Substitutions in a minibinder against a Pseudomonas aeruginosa DUF2190 protein

The target is a DUF2190 family protein from Pseudomonas aeruginosa, or possibly one domain of it. The site consists mainly of β-strands and their connecting loops, which present backbone groups, hydrophobic patches and several charged side chains to a 93-residue minibinder. All structures and binding outcomes described here are computed, not measured.

Target sequence: MAKNYVEDGNVLTLIAPADGVQSGVPAVIGDLVVVPLVDAAAGEPFAGKTGGVWSLPAAAGLTQGAKCSVLDGELVAAATADSVAFGTITEP

Starting binder sequence: SHVVVLGPNGIWDEEEGITLQILGAEILDPRRQRLSFLVDTTDRAVAERVRDRLNARAAREAERRGSAATYELEQVGDRLYLTATVRPLPPRQ

Predicted starting complex, target first:
């Protein structure tokens, strides 16, 4: 029996980091990038979504087909220092 | 402004060109959680380099991210898994 089945990787229950999370603003949890579905204060559980197609806050200059990363809650160029690799721009 | 992006269901490691596929998350206690990943390779040396890189980055970025994380590699049969234990740091002043 699969009693230890964990939910699919699309929606996870996660713990908010020290500055909390805001719904729709990408957050980094141990190098995993998620998009919170709710606001949550530090240490509170929240539903966060992985994968999929997203419209997310972004720095200027990101073009279709380019790889991007997350830094401080927004999408940035993939080579940006301290950023976490995330995905590929489908619409600028 | 906003852009439309296709994101992975996991962590992409550009250096090795592999994906850590998220399998799930579990809350261990009120402030500690475990994330489990399937490593997209059977080469343990590659997975060890990825583990080490993730641990180094987690240590370097803990304050910016507001959380501490430690990755451990486990082999079960011919499959390689990474498990992250993550907890929030205390709020900043």
């Amino acid at each position: 029996m699969a009693k230890n089945y964990v939910e699919d990787g699309n929606v996870l229950t996660l713990i908010a980091p020290a500055d909390g999370v805001q719904s729709g603003v990408p957050a980094v949890i141990g190098d995993l990038v998620v998009v919170p579905l709710v606001d949550a204060a530090a240490g509170e559980p929240f539903a966060g979504k992985t994968g999929g197609v997203w419209s997310l806050p972004a720095a200027a200059g990101l073009t279709q087909g380019a790889k991007c990363s997350v830094l401080d809650g927004e999408l940035v160029a993939a080579a940006t220092a301290d950023s976490v690799a995330f995905g590929t721009i489908t619409e600028p | 402004s906003h852009v439309v992006v296709l994101g992975p269901n996991g962590i992409w490691d550009e250096e090795e060109g592999i994906t850590l596929q998220i399998l799930g998350a579990e809350i261990l206690d009120p402030r500690r959680q475990r994330l489990s990943f399937l490593v997209d390779t059977t080469d343990r040396a590659v997975a060890e380099r990825v583990r080490d890189r993730l641990n180094a980055r987690a240590a370097r970025e803990a304050e910016r991210r507001g959380s501490a994380a430690t990755y451990e590699l486990e082999q079960v049969g011919d499959r390689l898994y990474l498990t992250a234990t993550v907890r929030p740091l205390p709020p900043r002043q």

In the starting design, the binder's first strand makes backbone hydrogen bonds with target G52, W54 and L56 along one segment and target T88, T90 and E91 along another. Its later strands cover target L12, I15 and L32, and its helix meets target D31 and D82. Each variant is made from and compared with the parent, the best design so far. Residues belong to the binder unless identified as the target's.

H2S, in the first strand, gives a large predicted loss. H2 rests against target L56 and P57, whereas the serine variant cannot be placed on the target with confidence. Serine may be too small to replace the ring's contact with this nonpolar surface, and the parent keeps H2.

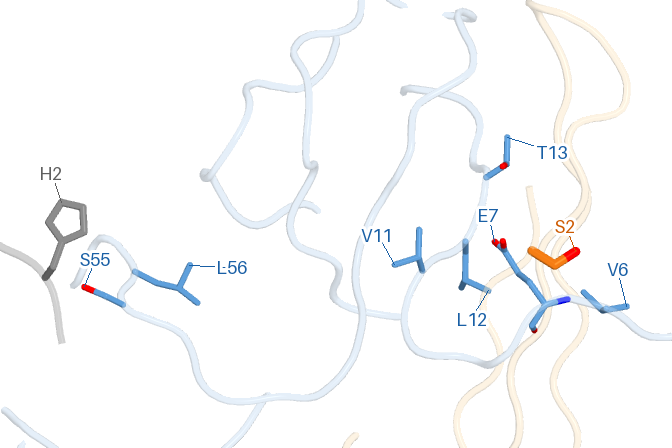
H2S overlaid on the parent's pose near target S55 and L56, with the old side chain gray, the new one orange and target residues blue. In every panel, a dashed line is a polar contact in that particular model; the text goes by what most predictions agree on, which may be fewer bonds.

With A69M, in the fifth strand, predicted affinity decreases sharply. A69 only grazes target G30, and the variant has no reliable bound arrangement. There may be too little room for methionine's long side chain, so alanine stays.

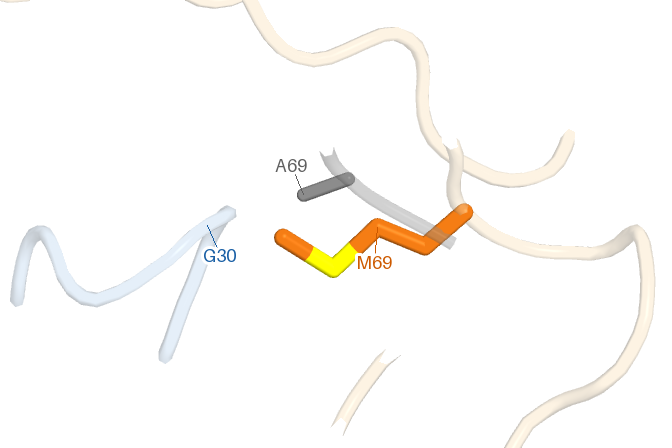
A69M overlaid on the parent's pose beside target G30.

P88W, in the sixth strand, leaves predicted affinity about the same. Tryptophan lies against target I15 and P17, as proline does, so its larger ring finds no new partner. Elsewhere, new hydrogen bonds to target G30 and D31 may offset lost contacts with target L14, I29 and D72. The substitution is not carried forward.

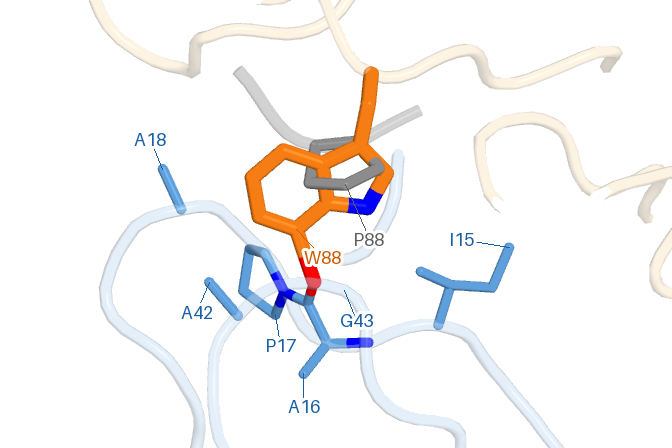
P88W with target I15, A16, P17 and A18.

Q33N, in the fourth strand, comes out level in the prediction. The shorter amide still contacts target L14 and I15 and hydrogen-bonds to the latter's backbone, which suggests that either length can reach. Nearby contacts rearrange without net benefit, and the parent retains Q33.

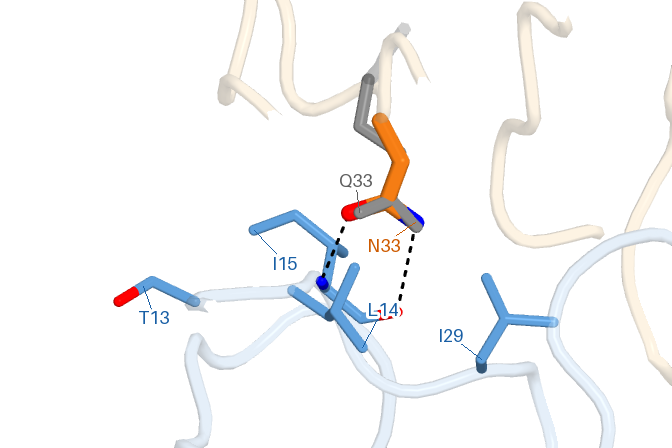
Q33N with target T13, L14, I15 and I29.

V5L comes out far behind in the prediction. From the first strand, V5 pairs with the backbone of target W54 and nestles among target W54, L56, L75, F86, G87 and T88. No dependable placement emerges for the variant. Leucine is longer and lacks the β-branching that suits a strand, so it may fit this enclosed position poorly. Valine remains.

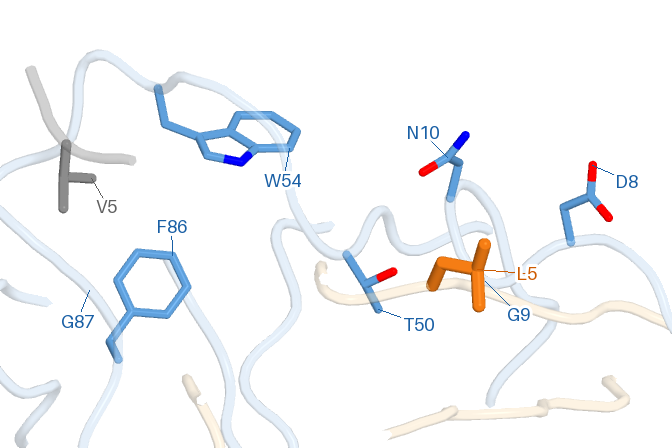
V5L overlaid on the parent's pose near target T50, W54, F86 and G87.

G7A, at the end of the first strand, gives a predicted gain. Alanine preserves the backbone hydrogen bond to target G52 and adds packing against target G51 and F86, although V5 loses contact with target L56 and P8 with target F86. The methyl group probably fills a small gap and may also steady the strand. This variant becomes the parent.

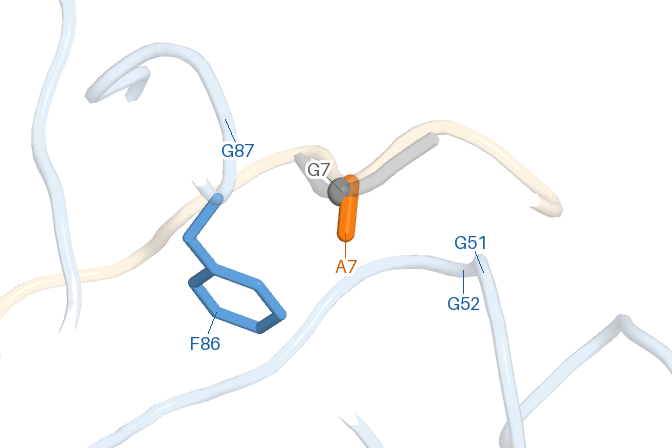
G7A with target G51, G52, F86 and G87.

Together, I11W and W12N in the second strand produce a large predicted loss. I11 contacts target D31 and L32, but tryptophan there keeps only the aspartate. Position 12 trades a light touch on target A85 for one on target K67. Reduced hydrophobic packing is a plausible cause, though the effects of the two substitutions cannot be separated. Neither is kept.

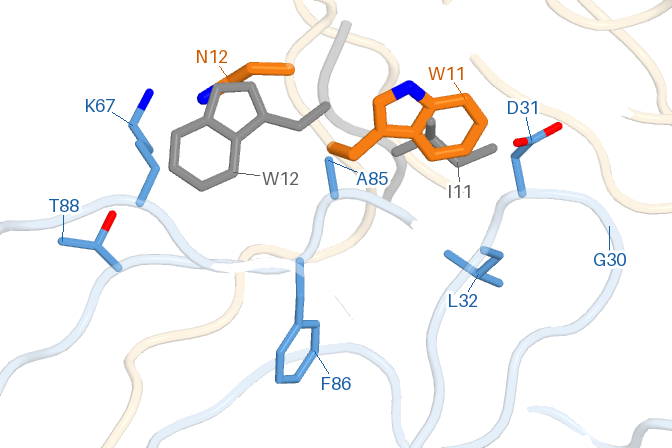
I11W and W12N with target D31, L32, K67 and A85.

The variant carrying H2L and R31N falls far behind in the prediction. In the parent, H2 lies on target L56 and P57, while loop residue R31 only brushes target I15. The variant's position on the target is uncertain. Given the H2S result, removing histidine is the likelier cause, but R31N may contribute. The parent is unchanged.

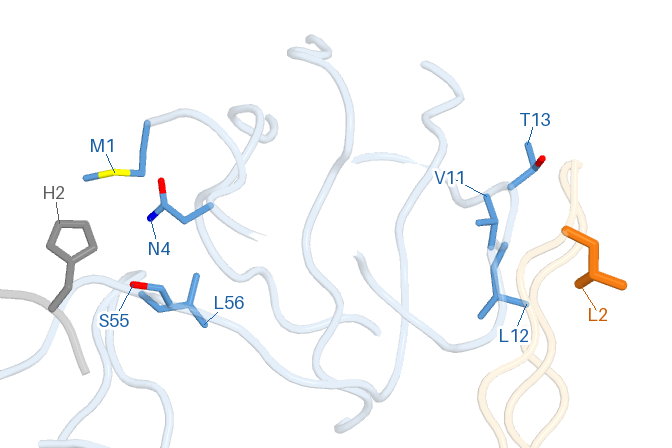
H2L overlaid on the parent's pose near target S55 and L56.

With P8E, in the loop after the first strand, predicted affinity increases. Glutamate retains proline's backbone hydrogen bond with target G51, adds packing and a backbone hydrogen bond with target F86, and forms a salt bridge with target K67. The benefit plausibly comes from both the negative charge and the backbone NH, which proline lacks. W12 also gains contact with target K67, and I22 with target T50. E8 joins A7 in the parent.

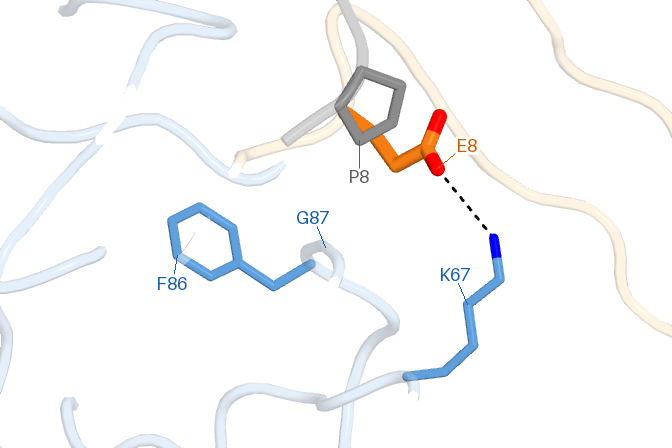
P8E with target K67, F86 and G87.

Combining I11L with R65N brings a large predicted loss. Leucine preserves the contacts of I11 with target D31 and L32. In the helix, N65 still touches target V28 but lacks arginine's salt bridge to target D31 and hydrogen bond to the backbone of target G30. These polar losses may explain the result, although W12 also loses contact with target K67 and A85, and I11L could share the responsibility. Both substitutions are dropped.

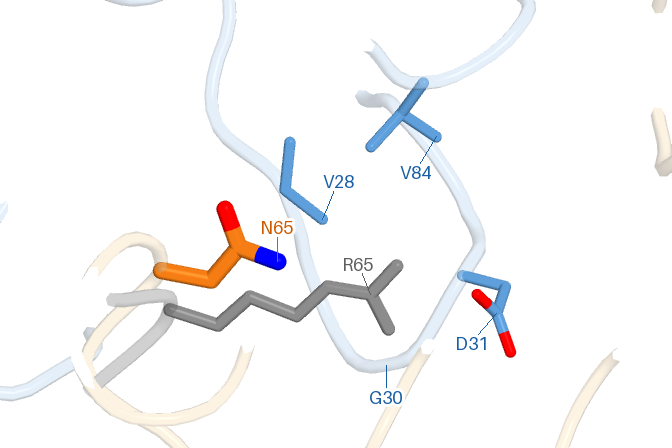
R65N with target V28, G30, D31 and V84.

R65Y alone decreases predicted affinity steeply. The parent's arginine engages target V28, G30 and D31, while the variant yields no trustworthy bound structure. Neither tyrosine nor asparagine can form the salt bridge, which supports the inference that a long, positive side chain suits this position. R65 stays.

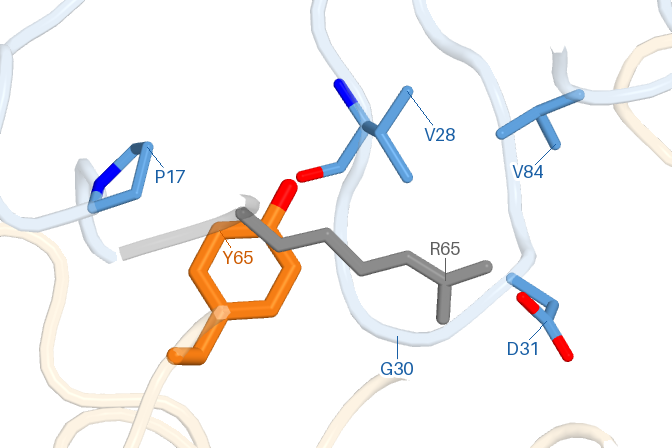
R65Y overlaid on the parent's pose near target V28, G30 and D31.

I27R and P30D together make little difference to predicted affinity. In the third strand, arginine maintains isoleucine's contact with target I15, presumably through its aliphatic stem. Loop position 30 only skims target I15 and G43 as either proline or aspartate. This edge of the interface appears to tolerate charge, but the pair is not adopted.

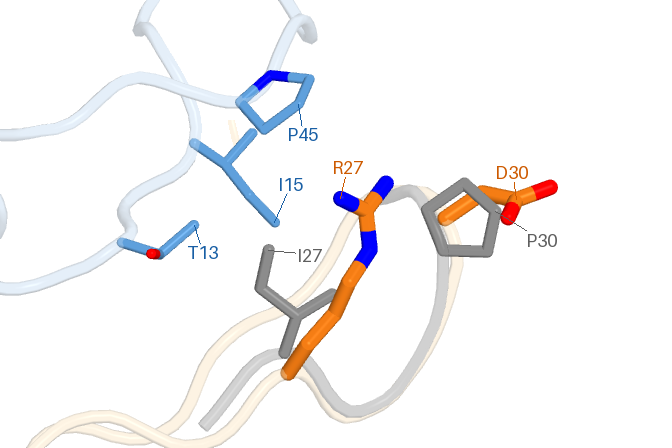
I27R and P30D with target T13, I15 and P45.

For E8M with E26H, the result is a large predicted loss. The variant cannot be positioned reliably. Methionine has no charge to reproduce the salt bridge from E8 to target K67, whereas E26, in the third strand, has no persistent target contact to lose. That points toward position 8 without isolating it, and both glutamates remain.

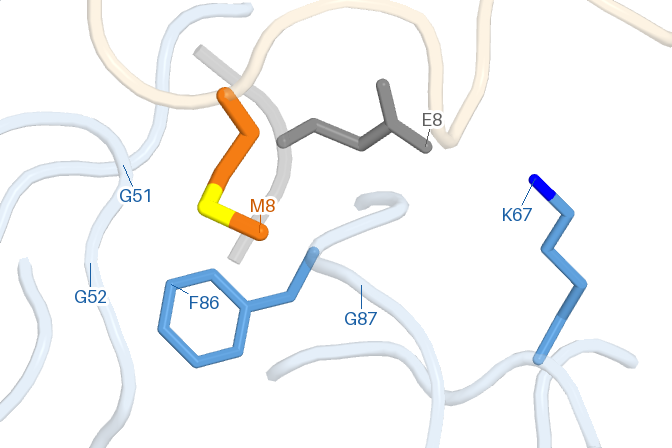
E8M overlaid on the parent's pose near target G51, K67 and F86.

L6R with P88V comes out ahead in the prediction. Arginine keeps the first strand's backbone pairing with target T88 and adds packing against target V53, while valine covers target I15 and P17 as proline does. The added contact may help, as may valine's preference for strands, so neither substitution can take sole credit. Both enter the parent.

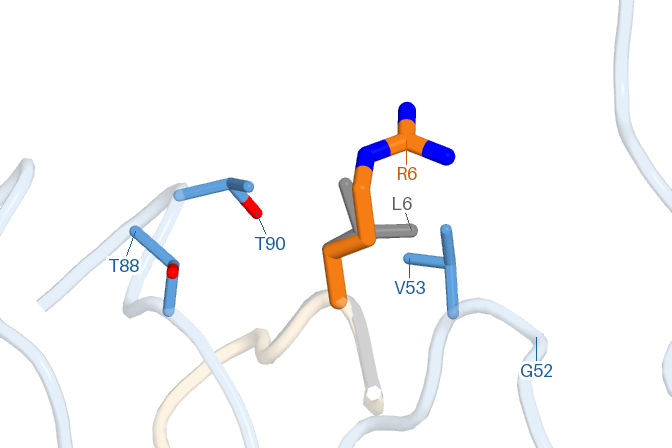
L6R with target G52, V53, T88 and T90.

Under R6K and A69G, predicted affinity holds about steady. Lysine reproduces arginine's contacts with target V53 and T88, consistent with their similar length and charge. Glycine gives up alanine's faint contact with target G30, which V86 now meets. I27 gains contact with target T13, while some packing on target L14, I29 and L32 disappears. The parent keeps R6 and A69.

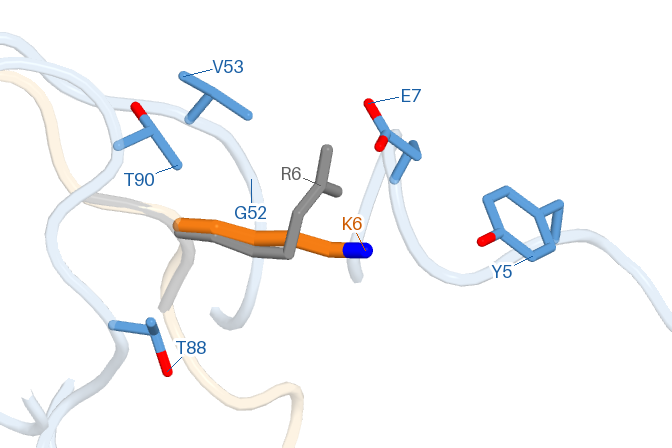
R6K with target V53, T88 and T90.

A7T leads to a large predicted loss. Threonine retains alanine's contacts and adds hydrogen bonds to the backbone of target T50 and G52, but neighboring E8 loses its backbone bond to target G51. A space that accommodates a methyl group may be too tight for a branched side chain, displacing the loop. Alanine is retained.

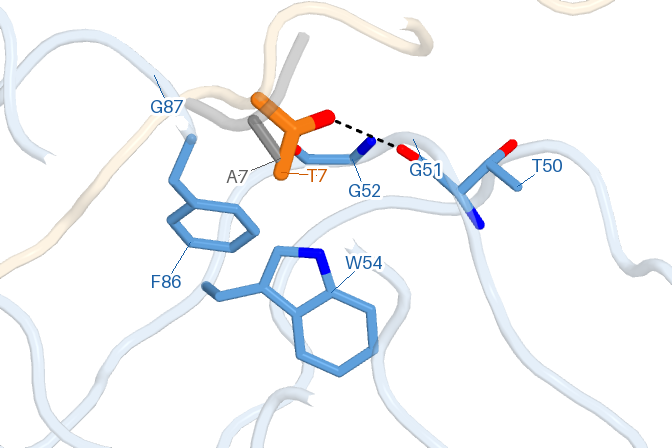
A7T with target T50, G51, G52 and F86.

E61D, in the helix, is roughly neutral in the prediction. Both side chains place a negative charge close to target D82, so shortening the residue probably leaves any repulsion unresolved. E61 stays.

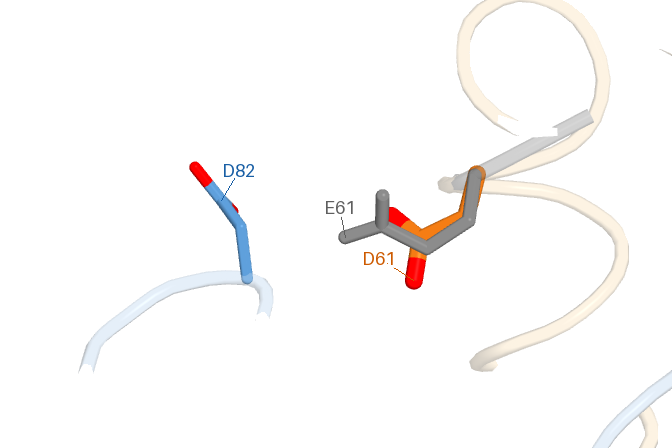
E61D beside target D82.

With R32F, in the fourth strand, predicted affinity decreases. Arginine has only a glancing contact with target I15, and phenylalanine has no consistent partner. Farther away, E8 loses its backbone bond to target G51 as N9 gains contacts with target T50. The local contacts do not explain the result. The parent keeps R32.

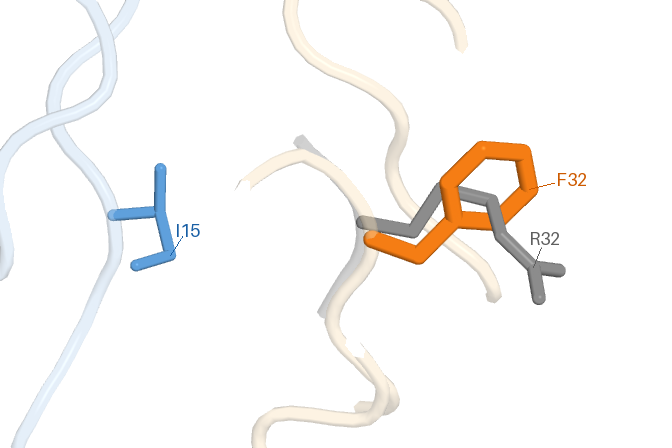
R32F beside target I15.

R6M with E8S comes out behind in the prediction. Methionine preserves arginine's contacts with target V53 and T88. Serine hydrogen-bonds to the backbone of target F86 but loses glutamate's packing there, its salt bridge to target K67 and its backbone bond to target G51. A new backbone bond from N9 to target T50 apparently does not compensate. Position 8 is the likelier cause, although the charge lost at position 6 may matter too. Neither substitution is kept.

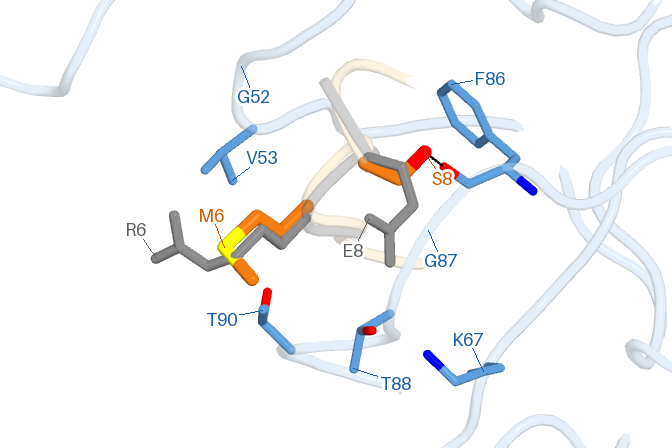
R6M and E8S with target V53, K67, F86 and T88.

The best design overall carries L6R, G7A, P8E and P88V, and shows a large predicted gain over the starting design, with a confidently modelled interface.

Final binder sequence: SHVVVRAENGIWDEEEGITLQILGAEILDPRRQRLSFLVDTTDRAVAERVRDRLNARAAREAERRGSAATYELEQVGDRLYLTATVRVLPPRQ

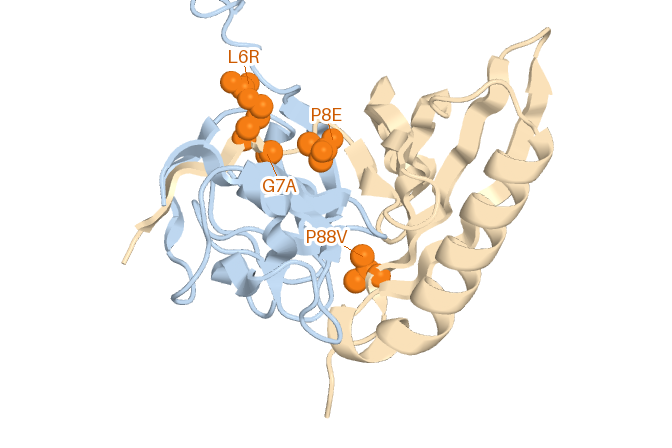
The final complex, with the target pale blue, the binder pale orange and side chains that differ from the start as orange spheres.

Against this target, the predictions favor a binder whose first strand pairs with the target backbone and carries closely fitting side chains. These are histidine at position 2 against target L56 and P57, valine at 5 beside target W54 and F86, and alanine, in preference to glycine or threonine, at 7. Glutamate at 8 extends the backbone pairing and complements target K67. Arginine or lysine appears suitable at 6, though neither is tested alone. Beyond this strand, the favored design covers target L32 with hydrophobic I11, I22, L35 and F37, and meets target D31 with positive R57 and R65.

Positions 27, 30, 33, 61 and 88 appear more tolerant of the substitutions tried. The predictions argue against extra bulk at 5, 7 and 69, phenylalanine at 32, and removing the charge at 65 or, less certainly, at 8. They also favor preserving the backbone bond between E8 and target G51, whose disappearance accompanies a predicted loss even when new hydrogen bonds form nearby.